# Reshaping a minibinder's interface with a bacterial DUF2249 protein

The starting design is a helical minibinder of 70 residues, modelled with its first two helices lying against a bacterial DUF2249 domain-containing protein.

Target sequence: MKTRTPSTQGHSCCGGSTETVPAGDSNTSGFLKQGILDVRALPPARRHSLIFETFKGLNQGESYVLVNDHDPKPLYYQFSAEYAGLFTWAYEEQGPEVWRVRIGKAKSEKTAQS

Starting binder sequence: SDEELREYIEYFEELIEYDPDPESIISGFRSLVKLVRKRKDGRRLLRELYRRIKDRIPEYVRRVLKRLAQ

Co-folded model of the target and the binder:
């Protein structure tokens, strides 16, 4: 009864890959995954704060995609009131059952035309 | 615009129906204050909204919103 385990020596090649943290890998209740914030599983009462907490955690130039079961257009008005010139808003899907909006943190707008 | 303001007010009243966190109520109302800041009827709109919702929000939130509506 004699067995010898083979020994192996592995070398990892030093790859040049750089790990990046996707926008929205935050600890915001664990709902933001790889830049996607799907709030459809949340009670509507909790969606508002999560959406804004996620935005506040973005670095400049980062974005996330909000996935909702209704048009979040009223949030656009609130973003406009609070973050004029500091956010971006782009619909990627417009219902009827799934709404996707890319919300991003933009560089400050120095000249407002309104 | 008047349409944008109307849509936001409707959204905010619907949000109240879902019994949101106090911070969401306060934040939403503060944003409304900013949205109506330059309107001649802005204070009237805030007071009317407060009167419509005050009985559906906790006393702590009510005190904050009452001050914001003045």

On binder helix 1, E4, E7, Y8 and Y11 meet a helical stretch of the target bearing K73, P74, Y77 and Q78. Binder Y18 and the loop residue P20 cover the area around target P44 and A45. On helix 2, binder S24 meets target H48, while binder S27, S31, K34 and L35 line up along target Q78, A81 and E82.

All structures and effects on binding here are computed, not measured. Each round makes one substitution in the running best and is judged against it.

## The face formed by target Y77, Q78 and E82

Round 1 makes S31→A on binder helix 2, which is computed to be favorable. The serine hydrogen-bonds to target Q78 and E82. Alanine rests against both without those bonds, and the salt bridge from binder K34 to target E82 also disappears. Lost polar contacts hardly explain a gain, but alanine favors helices and has no hydroxyl to strip of water, which may compensate. A31 is carried forward.

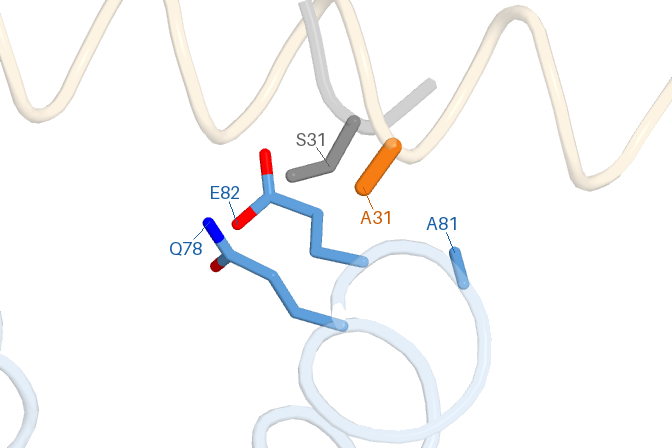
S31→A beside target Q78, A81 and E82, with the old side chain in gray, the new one in orange and target residues in blue. These views use one predicted model apiece and draw its polar contacts as dashes; the text goes by what most predictions agree on, which may be fewer bonds.

In round 2, Y8→M on helix 1 is predicted to diminish binding sharply. The tyrosine lies against target P74, Y77 and Q78, whereas the methionine variant cannot be placed reliably on the target. A flexible chain probably cannot replace a broad, rigid ring on this surface, and Y8 stays.

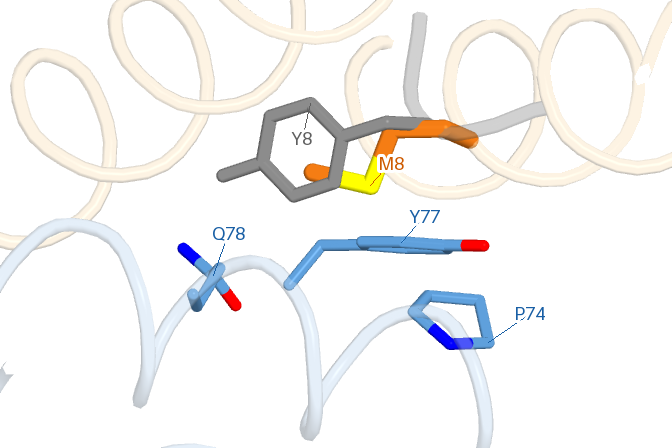
Y8→M with target P74, Y77 and Q78.

## Around target H48 and across to Q78

Round 3 puts D21→R in the loop between the helices, and the predicted effect is negative. The aspartate sits near target E53, another negative charge, so reversing it looks attractive on paper. Yet arginine only grazes target S49, and the binder shifts. Binder Y11 gains hydrogen bonds to target H48 and Q78, while binder S24 loses its packing against that histidine. The rearrangement may cost more than the repulsion does, and D21 is retained.

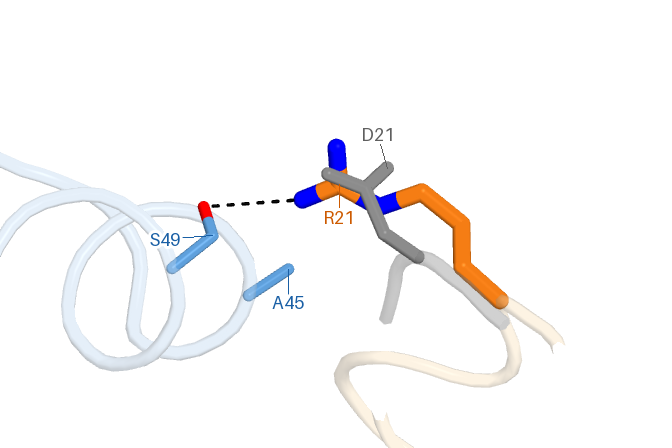
D21→R with target A45 and S49.

S24→E, on helix 2, is computed to be unfavorable in round 4. Glutamate keeps serine's hydrogen bonding and packing with target H48 and extends both to target S49. Binder L15 replaces Y18 against target A45, and binder S27 gains a hydrogen bond to target E82. These contacts do not explain the setback, although partly burying a charge could. The substitution is dropped.

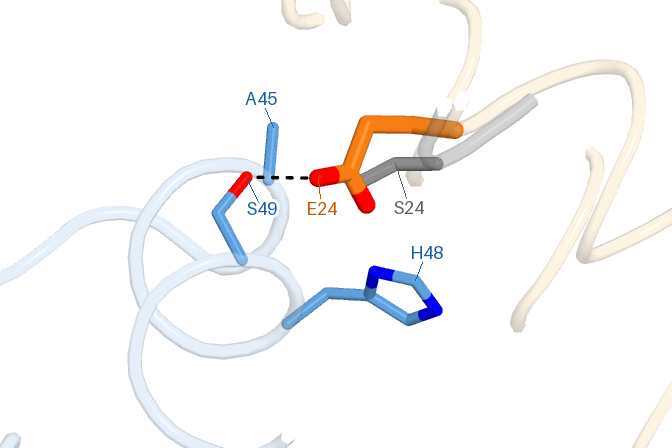
S24→E with target A45, H48 and S49.

Round 5 tries G28→H, one turn along helix 2, and it is predicted to be very harmful. The glycine only brushes target Q78, and with histidine no dependable bound arrangement emerges. A residue with little contact may still matter because it leaves room for the helix to approach. G28 remains.

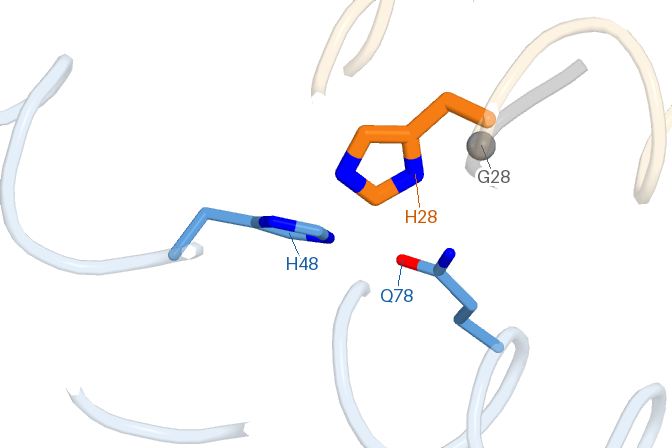
G28→H with target H48 and Q78.

For S24→N in round 6, the predicted effect is negative. Asparagine still leans on target H48 but loses serine's hydrogen bond to it, while binder Y11 gains bonds to target H48 and Q78. Like glutamate, asparagine may be too long for this spot, and the running best keeps its serine.

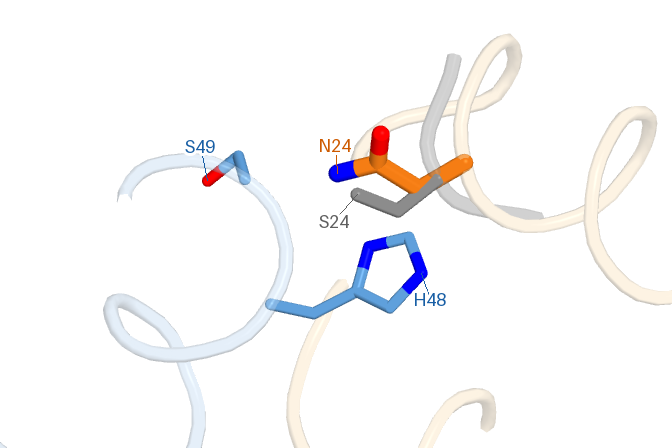
S24→N with target H48 and S49.

Round 7 brings L15→Y to helix 1 and is predicted to diminish binding. Either side chain touches target H48, but with tyrosine present, binder Y11 no longer rests on that histidine. The larger ring seems to disturb its neighbor without adding a contact of its own. L15 stays.

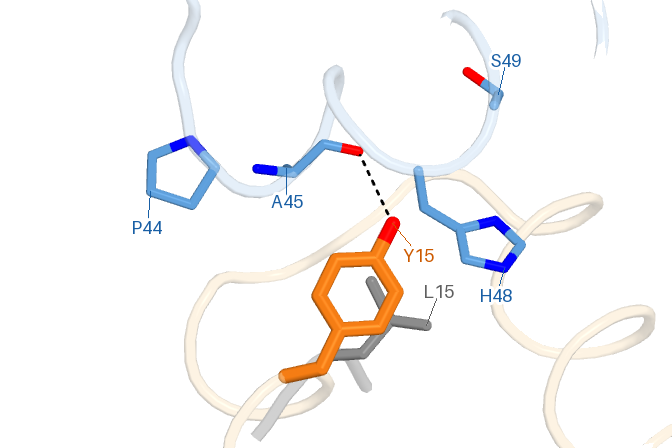
L15→Y with target P44, A45, H48 and S49.

## Along binder helices 1 and 2

In round 8, A31→Q is computed to be strongly unfavorable. Alanine fits against target Q78 and E82, but the glutamine variant yields no trustworthy complex. Together with round 1, this suggests a tight space that suits a small side chain, even though the surrounding target residues are polar. A31 is kept.

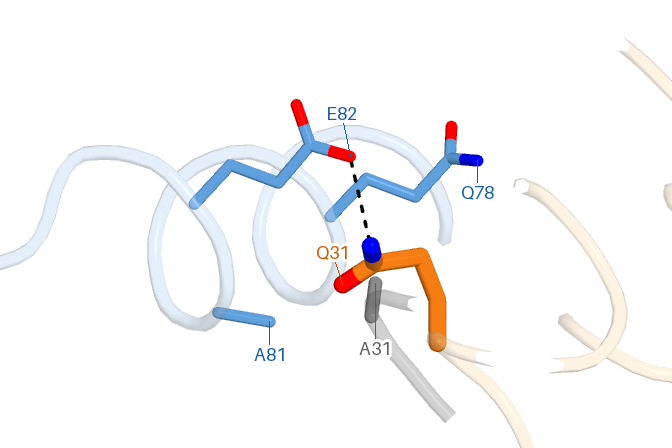
A31→Q with target Q78, A81 and E82.

Round 9, E17→D on helix 1, is predicted to be harmless, with no clear gain. Neither acid makes lasting contact with the target, so shortening the side chain at the same charge plausibly matters little. The running best retains E17.

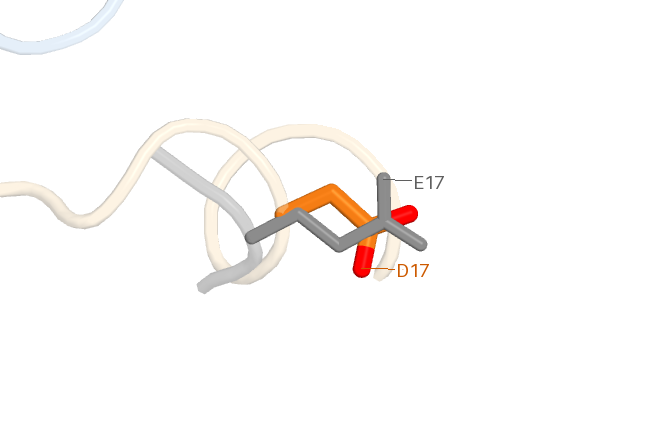
E17→D, with no target residue near enough to be drawn.

K34→M on helix 2 is predicted to be harmful in round 10. Lysine lies against target A81 and donates a hydrogen bond to its backbone. Methionine preserves the packing but has no donor, which may account for the loss. It is not adopted.

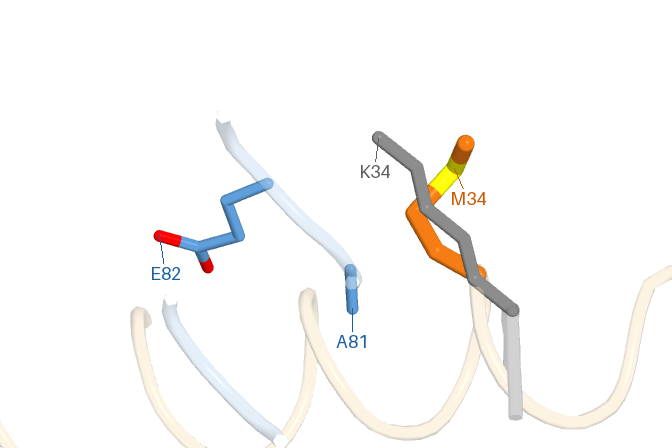
K34→M with target A81 and E82.

Round 11 makes Y11→L on helix 1, and the predicted effect is strongly negative. In the running best, this tyrosine spans target H48, P74 and L75, linking two helical parts of the site. With leucine, the binder's placement becomes uncertain. Hydrophobic character alone appears insufficient, and Y11 stays.

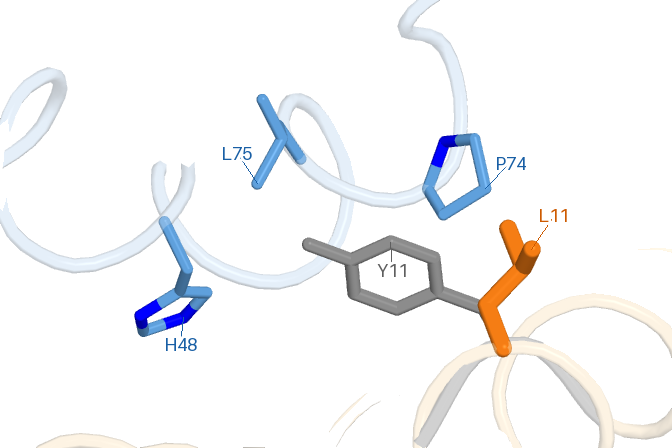
Y11→L laid onto the earlier design's pose, with target H48, P74 and L75.

In round 12, K34→F is computed to be unfavorable. The ring contacts target S80 as well as A81 but gives up the backbone hydrogen bond. Elsewhere, binder P20 settles against target A45 and binder S27 bonds to target E82, while binder Y11 and L15 both lose their packing on target H48. The losses apparently outweigh the additions, and lysine is retained.

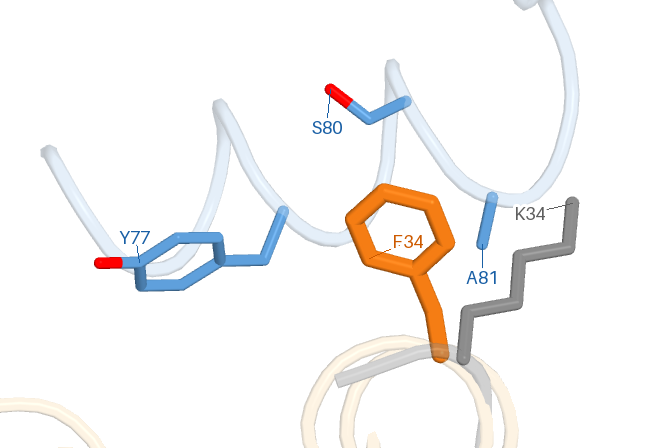
K34→F with target Y77, S80 and A81, the old binder laid onto the new pose.

Y11→D, in round 13, is predicted to diminish binding greatly. A short, charged group replaces the ring that covers target H48, P74 and L75, and no convincing complex results. Since leucine also fares badly, the position probably needs tyrosine's reach and flat surface. The running best is unchanged.

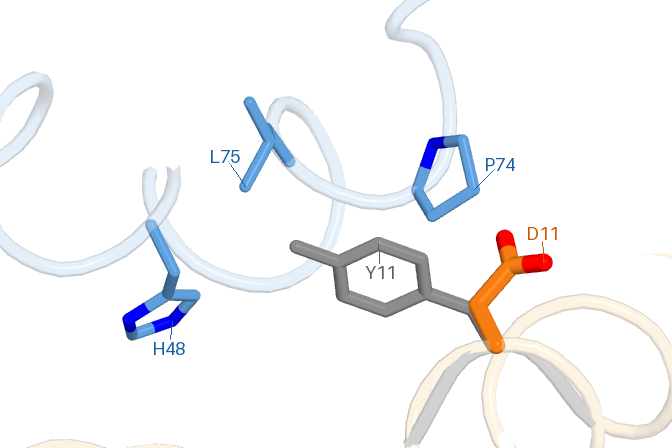
Y11→D laid onto the earlier design's pose, with target H48, P74 and L75.

Round 14 tests K34→H, which is predicted to be very harmful. Histidine touches target A81 without bonding to its backbone, a shortcoming shared by all three replacements for lysine. The contacts do not show why it fares so much worse than the other two. K34 remains.

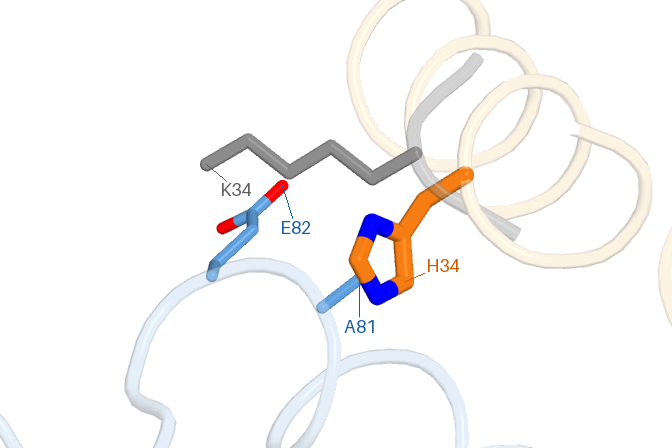
K34→H with target A81 and E82.

## Beside target S49 and Y77

In round 15, S24→T is predicted to boost binding. Threonine stays against target H48, but the hydrogen bond moves to target S49. Binder Y11 now bonds to target H48 and binder Y8 to target Q78, while binder L15 takes over from Y18 against target A45. Glutamate also reaches target S49, so that bond alone is unlikely to be the reason. More plausibly, threonine keeps a short, neutral hydroxyl side chain while its methyl group improves the fit. T24 joins the running best.

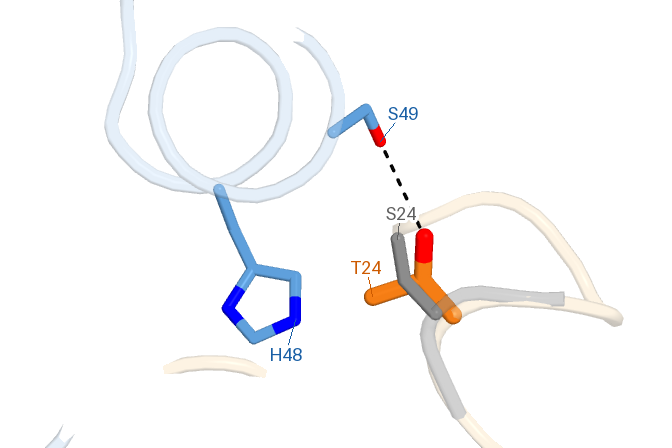
S24→T with target H48 and S49.

Round 16 places E4→M near the start of helix 1 and is predicted to be helpful. Both side chains lie against target Y77, so the contact partner is unchanged. Methionine's nonpolar, sulfur-containing chain probably suits an aromatic ring better than a charged one does. M4 is carried forward.

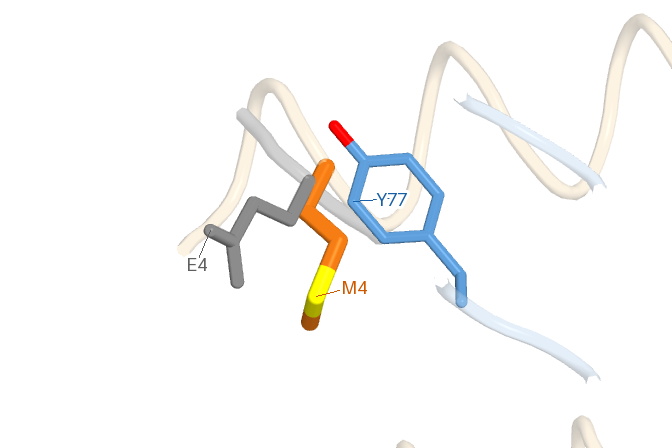
E4→M with target Y77.

## The interface as a whole

The overall best design combines S31→A, S24→T and E4→M. It is predicted to bind far better than the starting design, and its interface is modelled with confidence.

Final binder sequence: SDEMLREYIEYFEELIEYDPDPETIISGFRALVKLVRKRKDGRRLLRELYRRIKDRIPEYVRRVLKRLAQ

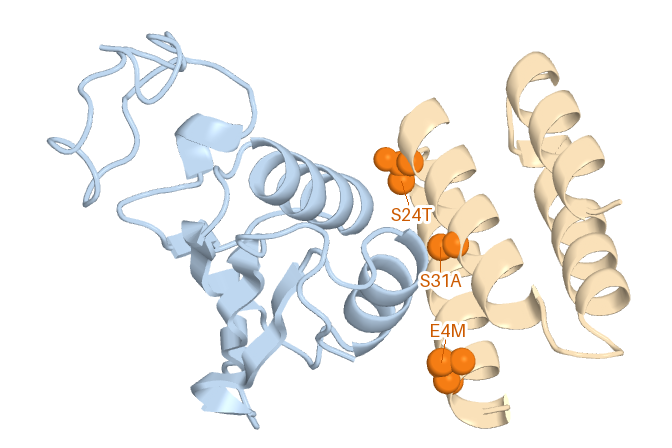
The whole final complex, with the target in pale blue, the binder in pale orange and side chains that differ from the start as orange spheres.

On binder helix 1, the predictions favor two tyrosine anchors: Y8 against target P74, Y77 and Q78, and Y11 across target H48, P74 and L75. They prefer methionine to glutamate at position 4, beside target Y77, and leucine to tyrosine at position 15, beside target H48.

On helix 2, they favor compact residues: threonine at 24 by target H48 and S49, and glycine at 28 and alanine at 31 near target Q78. Lysine is the best residue tried at 34, against target A81, although its backbone hydrogen bond is absent from the final model.

The predictions argue against removing either anchor ring, putting bulky groups at 28 or 31, lengthening the side chain at 24, or placing arginine at 21 merely because a target acid is nearby. Overall, they appear to reward a close fit of size and shape more reliably than extra hydrogen bonds.